Scientist: The target is the immunity protein 35 domain-containing protein from Spirosoma, and the sequence may be only one domain of it.
Target sequence: MLTFESARELAQSYIHKMNENHVDYDPVYLSYLRRNDPTYTQVKTTLVLTDSQEESFGWIFFYNSKEFLETGNLSYALGGNSPIIINKQTGELWETGTAHPVEYYIEKYKAKIKTV
Starting minibinder: MTKEEFLERLAYGIEEAERILDSLADSGDDAAAIRVVAKFLYRSMKEEFEEFDDDELSEEEREEIFASAFKEMVDEVVERLRRRR

Computed backbone of the complex, before any changes:
């Protein structure tokens, strides 16, 4: 069974590997972004863990852009949440999503780990 | 899921996009606010799109539905911001 610190290290390692920039290369997405800012260029962000939430199965780790947290500059803002679930018994990492409230993903994960 | 189910599942994303826009409307940078909301909408819709597998539609047809819906939602966000002015 993982400690909180070990789970946090797993989450930290995962967010260091994330690359938000892939959505910025989609031509449909880029065309709409540039309608109101024709000079828009993609910026790189550094993801850092912020808050955590304890659950029966382990923890949920939230994250944000370090640059946005330090400056308030919207160019660095993330477009939504995708907190990370870490299972304390298995060490499984499960990334949630952005389309639903976090409670939706918590219940979805609980159902997932109960199935055979 | 079907096309109808895909479009219905976007309701939370639309509501949340409007909340995000309202929180950013006084930022003084409308282009940046629209960018944040558009990124949220794209990520939210893409998540639901990955479950959109209507057997009666080709991949091309599903992609057209996605692109059309995304365009409409971003246009609505832009229009909402204009109405606040």
């Amino acid at each position: 069974m993982l400690t909180f610190e070990s789970a946090r290290e797993l989450a930290q390692s995962y967010i260091h590997k994330m690359n938000e920039n892939h959505v910025d290369y989609d031509p449909v997405y880029l065309s709409y972004l540039r309608r109101n800012d024709p000079t828009y260029t993609q910026v790189k962000t550094t993801l850092v863990l912020t808050d955590s939430q304890e659950e029966s199965f382990g923890w949920i780790f939230f994250y944000n852009s370090k640059e946005f947290l330090e400056t308030g500059n919207l160019s660095y803002a993330l477009g939504g949440n995708s907190p990370i679930i870490i299972n304390k018994q298995t060490g499984e990492l499960w990334e949630t999503g952005t389309a639903h409230p976090v409670e939706y993903y918590i219940e979805k994960y609980k159902a997932k780990i109960k199935t055979v | 899921m079907t096309k109808e189910e895909f479009l219905e599942r976007l309701a939370y994303g639309i509501e949340e996009a409007e909340r995000i826009l309202d929180s950013l409307a006084d930022s003084g940078d409308d282009a940046a606010a629209i960018r944040v909301v558009a990124k949220f909408l794209y990520r939210s819709m893409k998540e639901e799109f990955e479950e959109f597998d209507d057997d009666e539609l080709s991949e091309e047809e599903r992609e057209e539905i996605f692109a059309s819906a995304f365009k409409e939602m971003v246009d609505e966000v832009v229009e909402r911001l204009r109405r606040r002015r």
Every structure and effect we discuss is computed, not measured: likely, but unverified. The first round is p.Val36Asp, on the second of the binder's three helices. Is this variant predicted to be a poorer binder of the target than the running best, which for now is the starting design?

Colleague: Yes, a poorer binder, by prediction. Val36 sits close to the target's Leu74, Ala77, Leu78 and Gly79, though its contact with them is light. With Asp36 the model settles on no placement it can trust, so there are no new contacts to read. My inference is that a negative charge is poorly suited to such a nonpolar patch. The starting design remains the running best.

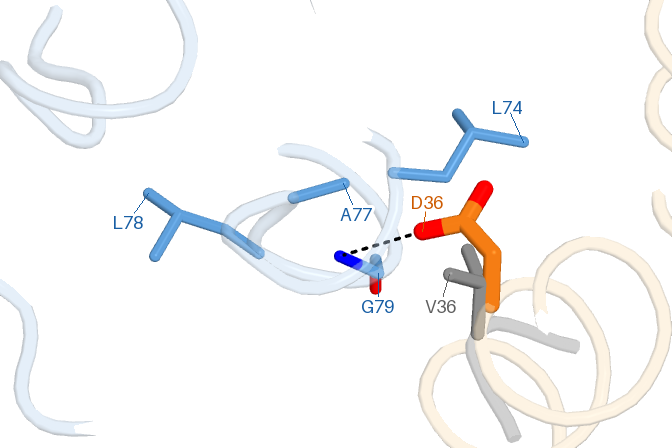
Close-up of p.Val36Asp, with the old side chain in gray, the new one in orange and the target's Leu74, Ala77, Leu78 and Gly79 in blue. Dashes in these pictures mark polar contacts in a single prediction; some don't hold up in repeat predictions, and the text doesn't count them.

Scientist: Next is p.Glu48Ile, further along helix 2. Is it something I'd regret ordering, binding-wise?

Colleague: Not really; predicted binding is about unchanged. Glu48 lies against the target's Ala99 and His100 and hydrogen-bonds to His100. Ile48 keeps only the Ala99 contact, while the binder's Arg9 moves against His100 and its Lys71 gains a hydrogen bond to the target's Ser31. Presumably the new contacts offset the lost polar one. The starting design still leads.

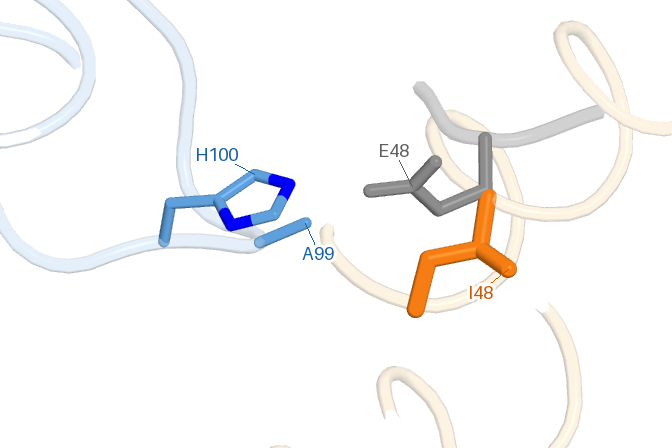
Close-up of p.Glu48Ile beside the target's Ala99 and His100.

Scientist: Characterise the effect of p.Tyr42Met, also on helix 2, on binding to the target.

Colleague: Neutral: binding is predicted to be about unaltered. Tyr42 touches the target's Val23, Asp26 and Tyr29, with a hydrogen bond to Asp26. Met42 can't make that bond, but it touches the same residues and adds Val28, and the binder's Ala38 now meets Tyr29. A plausible reading is that extra nonpolar contact pays for the lost hydrogen bond. The replacement isn't carried forward.

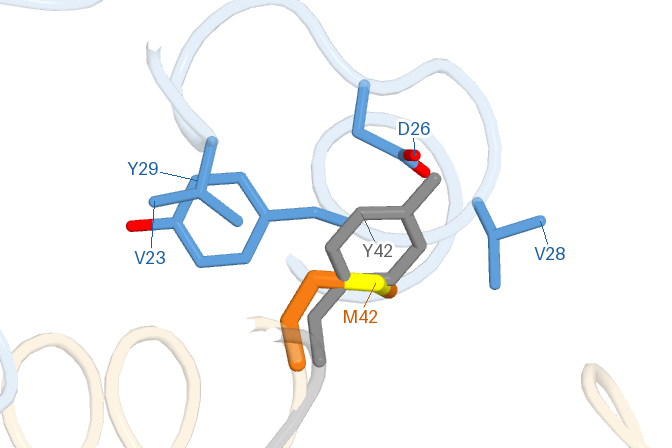
Close-up of p.Tyr42Met among the target's Val23, Asp26, Val28 and Tyr29.

Scientist: This round has two replacements, p.Lys39His/p.Val78Gln, on helices 2 and 3. If the variant were made, would it lose grip on the target?

Colleague: No, its grip is expected to stay about the same. His39 rests against the target's Tyr29 and Gly79, just as Lys39 does. Val78 only grazes Asn36, whereas Gln78 hydrogen-bonds to Tyr32 and Asn36. The binder's Arg35 also gains hydrogen bonds to the backbone of Leu74 and Ala77. The contacts don't explain why these additions bring no benefit, and the pair can't be separated. The starting design stays in front.

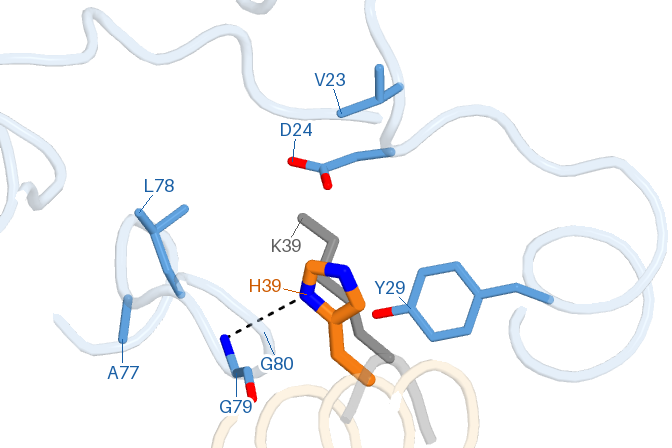
Close-up of p.Lys39His near the target's Val23, Asp24, Tyr29, Ala77, Leu78, Gly79 and Gly80.

Scientist: Now p.Ala31Pro, near the start of helix 2. Is this variant a poorer binder of the target than the running best?

Colleague: Yes, it is predicted to be a poorer binder. Ala31 has no steady contact with the target, so no lost contact accounts for this, and the model gives no reliable placement for the variant. Proline lacks the backbone hydrogen that helices normally use for bonding, so a disturbed helix is a possible cause, but only an inference. The starting design is kept.

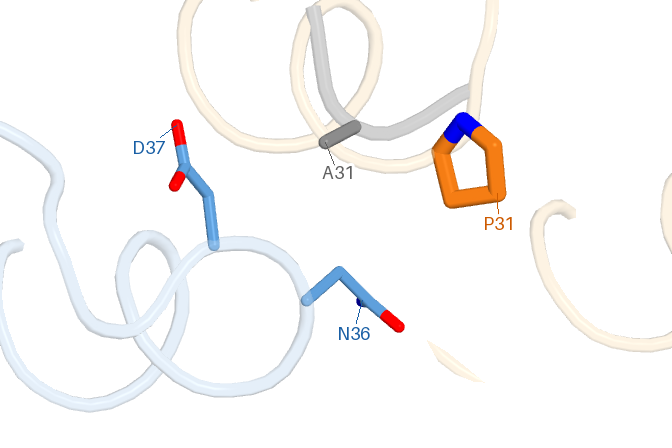
Close-up of p.Ala31Pro, the variant laid onto the earlier design's pose, with the target's Asn36 and Asp37.

Scientist: Another double: p.Leu24Ala/p.Glu48Leu, on helices 1 and 2. Is that something I'd regret ordering, binding-wise?

Colleague: No, it is predicted to improve binding. Leu24 and the smaller Ala24 both touch the target's Leu74. Leu48 keeps the contact with Ala99 but gives up Glu48's contacts with His100, including the hydrogen bond, and the binder's Arg9 moves against His100 instead.

Scientist: Isn't that much like Ile48?

Colleague: Yes, and Ile48 alone leaves the prediction level, so the contacts don't explain the gain. Nor can we say which replacement earns it, since Ala24 is never tried alone. Both are carried forward, and this variant is the new running best.

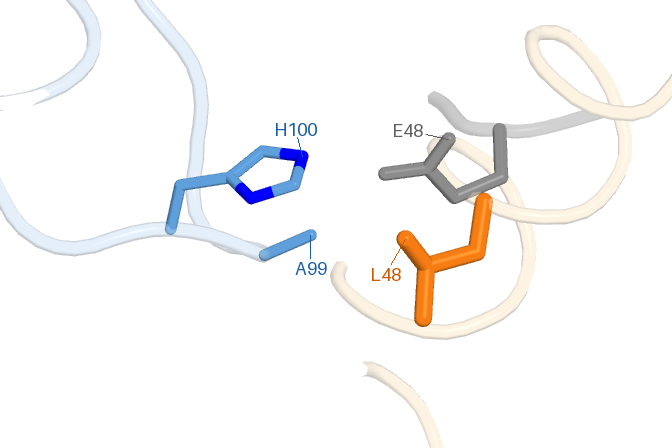
Close-up of p.Glu48Leu beside the target's Ala99 and His100.

Scientist: On that background, characterise the effect of p.Ala32Asp, on helix 2, on binding to the target.

Colleague: Unfavourable: predicted binding suffers. Ala32 lies against the target's Leu74, and Asp32 still does. Elsewhere, the binder's Asp75 loses its contact with the target's Tyr32. The likely trouble is a charged group held against a greasy leucine. The replacement is dropped.

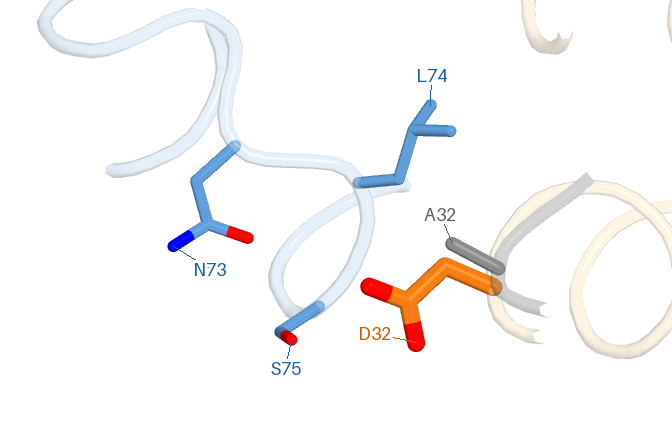
Close-up of p.Ala32Asp near the target's Asn73, Leu74 and Ser75.

Scientist: Back to position 39, this time with p.Lys39Gln alone. If that variant were made, would it lose grip on the target?

Colleague: No, its grip is predicted to tighten. In the running best, Lys39 touches the target's Tyr29 and hydrogen-bonds to the backbone of Ala77. Gln39 touches Tyr29 and Gly79 and bonds to the backbone of Gly79. Around it, the binder's Arg35 gains hydrogen bonds to the backbone of Leu74 and Ala77, and its Arg43 gains one to the backbone of Gly79 while leaving Thr98. I infer that an uncharged polar side chain suits this stretch of exposed backbone. Gln39 is carried forward in the new running best.

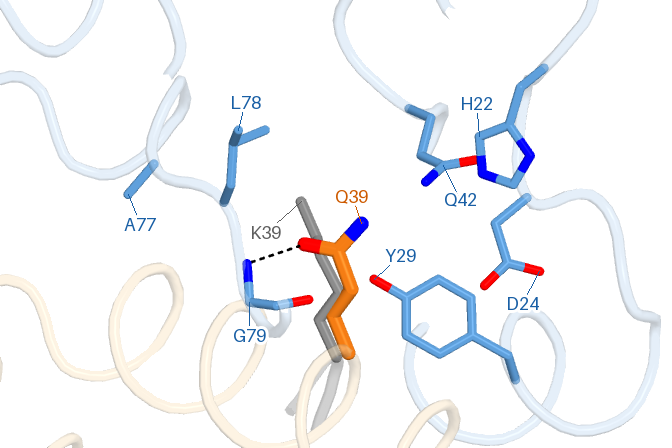
Close-up of p.Lys39Gln near the target's His22, Asp24, Tyr29, Gln42, Ala77, Leu78 and Gly79.

Scientist: The next round is p.Ala38Glu/p.Ser68Glu, on helices 2 and 3. Is this variant a poorer binder of the target than the running best?

Colleague: Yes, a poorer binder, according to the prediction. Ala38 sits lightly near the target's Tyr29, Tyr32 and Leu33. Glu38 leans on Tyr32 and forms a salt bridge with the target's Arg35, and the binder's Lys46 pairs with Asp26. But the binder's own Arg35 leaves Leu33, its Ser44 leaves Thr98 and its Phe70 leaves Val28. Position 68 has no steady target contact before or after. It seems the new charge pairs don't repay the lost packing, though this round can't say which replacement is responsible. The running best stands.

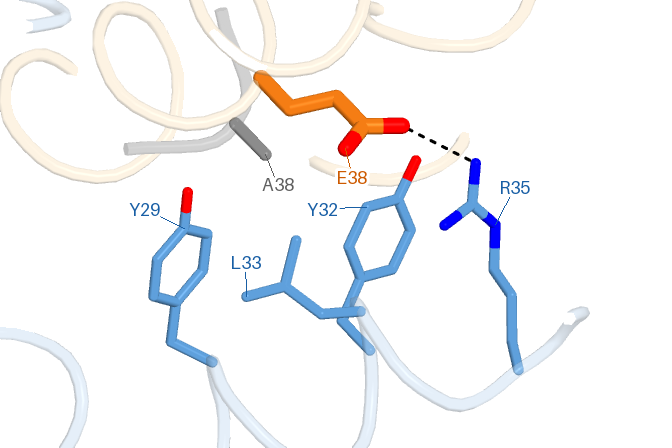
Close-up of p.Ala38Glu near the target's Tyr29, Tyr32, Leu33 and Arg35.

Scientist: Then take p.Ala38Glu by itself. Is it something I'd regret ordering, binding-wise?

Colleague: Probably; binding is predicted to get worse. Glu38 again pairs with the target's Arg35 and touches Tyr32, now with a hydrogen bond as well. Again the binder's Arg35 leaves Leu33 and its Ser44 leaves Thr98, and here Ala67 leaves Val28. So Glu38 is enough to cause a decline without any change at 68, and the same inference holds: attractive new polar contacts can cost more than they bring. The running best is unchanged.

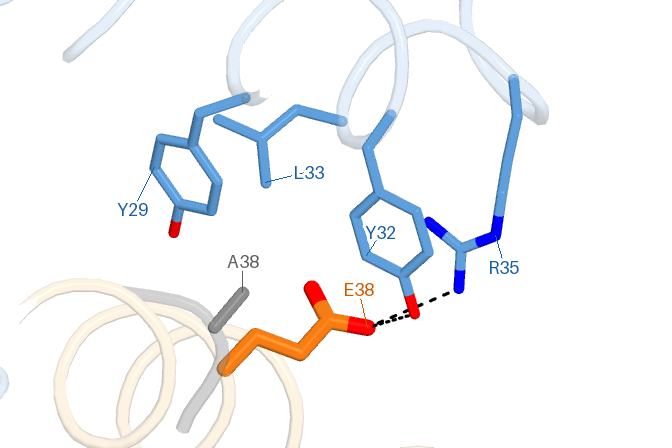
Close-up of p.Ala38Glu, as a single replacement, near the target's Tyr29, Tyr32, Leu33 and Arg35.

Scientist: Characterise the effect of p.Glu63Asp, on helix 3, on binding to the target.

Colleague: Neutral: predicted binding is about unaltered. Neither Glu63 nor Asp63 has a steady contact with the target. The charge is the same and the side chain only slightly shorter, so little change is unsurprising. The binder's Ser44 does lose its contact with Thr98, without visible consequence for the prediction. Glu63 is retained.

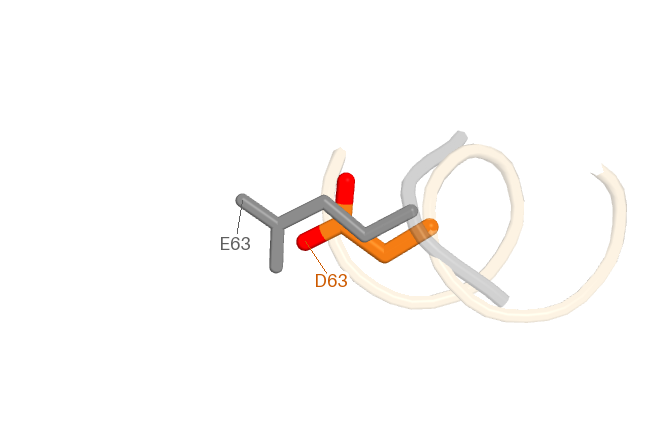
Close-up of p.Glu63Asp, with no target residue close enough to be drawn.

Scientist: Now p.Arg35Trp/p.Gln39Val, both on helix 2. If this variant were made, would it lose grip on the target?

Colleague: Yes, its grip is predicted to loosen, and by a large margin. Trp35 still lies against the target's Leu33 and Tyr40, but Arg35's hydrogen bonds to the backbone of Leu74 and Ala77 are gone. Val39 still touches Tyr29 and Gly79, but Gln39's bond to the backbone of Gly79 is gone too. The binder's Ser44 also leaves Thr98, and its Ala67 and Phe70 leave Val28. The inference is that greasy contact here doesn't replace hydrogen bonding to the backbone. How the damage divides between the two replacements is unknown. Neither is kept.

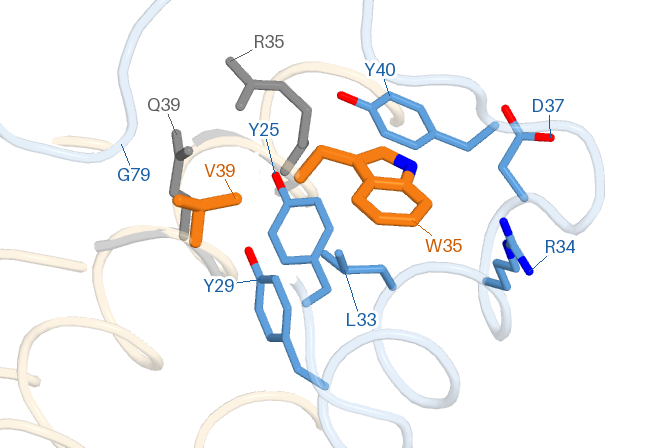
Close-up of p.Arg35Trp/p.Gln39Val near the target's Tyr25, Tyr29, Leu33, Arg34, Asp37, Tyr40 and Gly79.

Scientist: Over to helix 1, with p.Gly13Pro. Is this variant a poorer binder of the target than the running best?

Colleague: No, it is predicted to be a better binder. Gly13 has no steady target contact, while Pro13 rests against the target's Ala99. The binder's Arg35 gains a hydrogen bond to the backbone of Ser75, and Phe40 gains one between its own backbone and that of Gly79. In exchange, Arg43 loses its bond to the backbone of Gly79, Ser44 its contact with Thr98, and Lys71 its bond to Ser31. Proline's added nonpolar surface against Ala99 may be part of the reason. Pro13 is carried forward in the new running best.

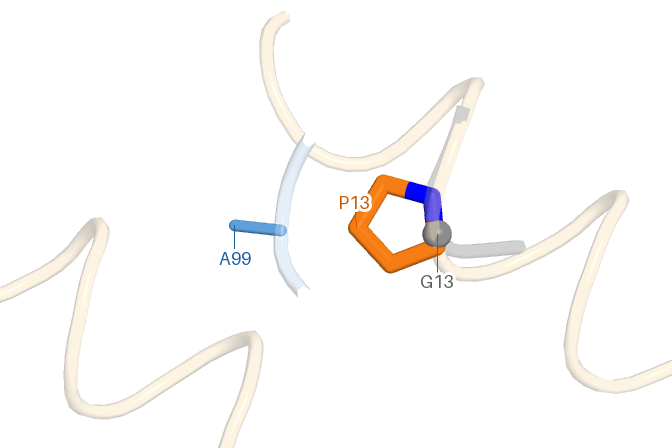
Close-up of p.Gly13Pro beside the target's Ala99.

Scientist: Position 42 again, with p.Tyr42Phe. Is it something I'd regret ordering, binding-wise?

Colleague: Not really; binding is predicted to be about unchanged. Phe42 loses Tyr42's hydrogen bond to the target's Asp26 but still touches Asp26 and Tyr29, and adds Val23 and Val28. The binder's Arg43 also meets Val23. As with Met42, wider nonpolar contact probably balances the lost bond. Tyr42 stays.

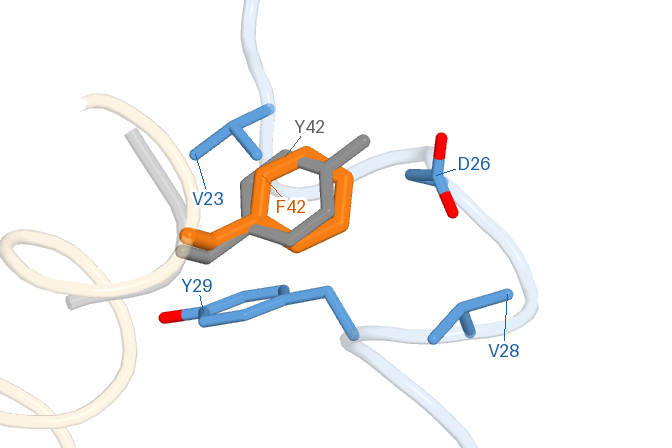
Close-up of p.Tyr42Phe among the target's Val23, Asp26, Val28 and Tyr29.

Scientist: And with a second replacement added, p.Ser27Ile/p.Tyr42Phe, the new one being on helix 1? Characterise the effect on binding to the target.

Colleague: Neutral: predicted binding is about unaltered. Ser27 and Ile27 both touch the target's Leu74, so the larger side chain reaches nothing new. Phe42 again trades the Asp26 hydrogen bond for contact with Val28. The running best holds its place.

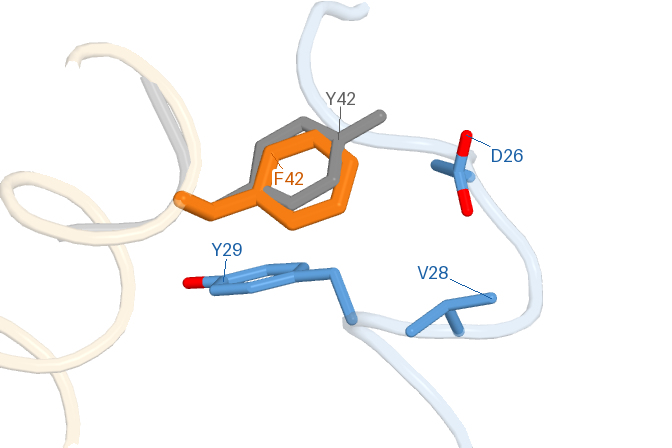
Close-up of p.Tyr42Phe, from the double replacement, near the target's Asp26, Val28 and Tyr29.

Scientist: Then p.Arg84Gln, near the end of helix 3. If the variant were made, would it lose grip on the target?

Colleague: No, its grip is expected to stay about the same. Neither Arg84 nor Gln84 has a steady contact with the target, so removing this positive charge disturbs nothing visible at the interface. Arg84 is retained.

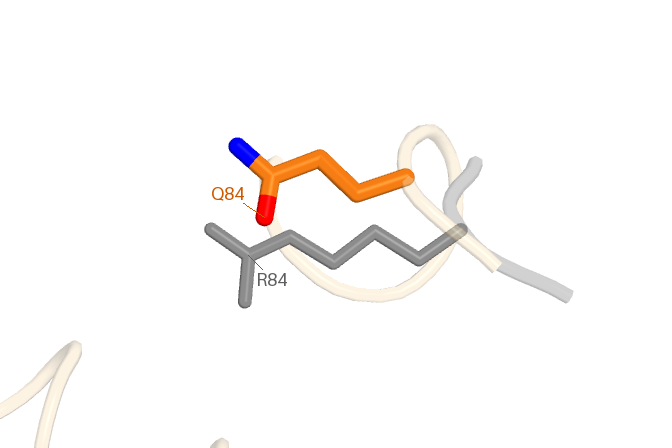
Close-up of p.Arg84Gln, with no target residue close enough to be drawn.

Scientist: Where does that leave the running best?

Colleague: It is the starting design plus p.Gly13Pro/p.Leu24Ala/p.Lys39Gln/p.Glu48Leu, and it is predicted to bind far better than the start.
Final sequence: MTKEEFLERLAYPIEEAERILDSAADSGDDAAAIRVVAQFLYRSMKELFEEFDDDELSEEEREEIFASAFKEMVDEVVERLRRRR

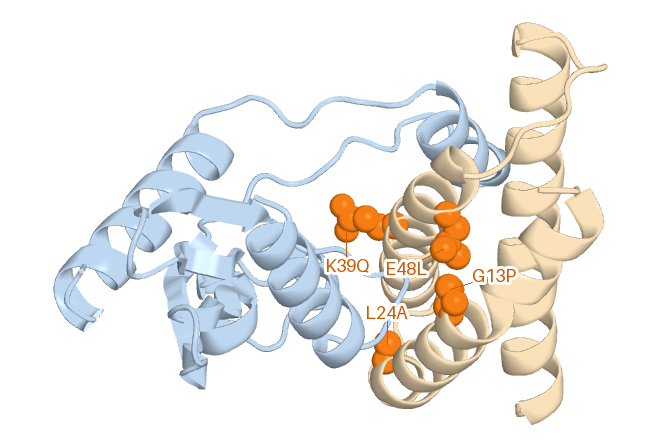
The whole final complex, target pale blue and binder pale orange, with the side chains that differ from the start as orange spheres.

Scientist: So what does this target want from a binder?

Colleague: The predictions favor a middle helix that combines nonpolar contact with hydrogen bonds to exposed backbone. Arg35 lies against the target's Leu33 and Tyr40 while reaching the backbone of Leu74, Ser75 and Ala77. Gln39 does a similar job at Tyr29 and Gly79, so long side chains that can hydrogen-bond look right at both positions. Further along, Ser44 and Glu47 hydrogen-bond around Thr98 and Ala99, though neither is varied here.

Small or greasy side chains suit the rest. Pro13, Leu48 and Tyr12 line the Ala99 and His100 region, with Leu48's share of the credit unresolved because it arrives with Ala24. On helix 3, Phe70 and Val74 cover the groove around Val28, Tyr29 and Tyr32, and Asp75 pairs with the target's Arg35; these are also untested.

Scientist: And what should be avoided?

Colleague: Acidic side chains at 32, 36 and 38, where every one tried is predicted to hurt, even when Glu38 finds a salt bridge. Proline at 31 also looks poor, though proline at 13 helps, so position matters more than a blanket rule. Losing the hydrogen-bonding side chains at 35 and 39 together looks worst of all. Position 42 is tolerant: Tyr, Phe and Met come out about level. The changes tried at 63 and 84, away from the target, make little difference.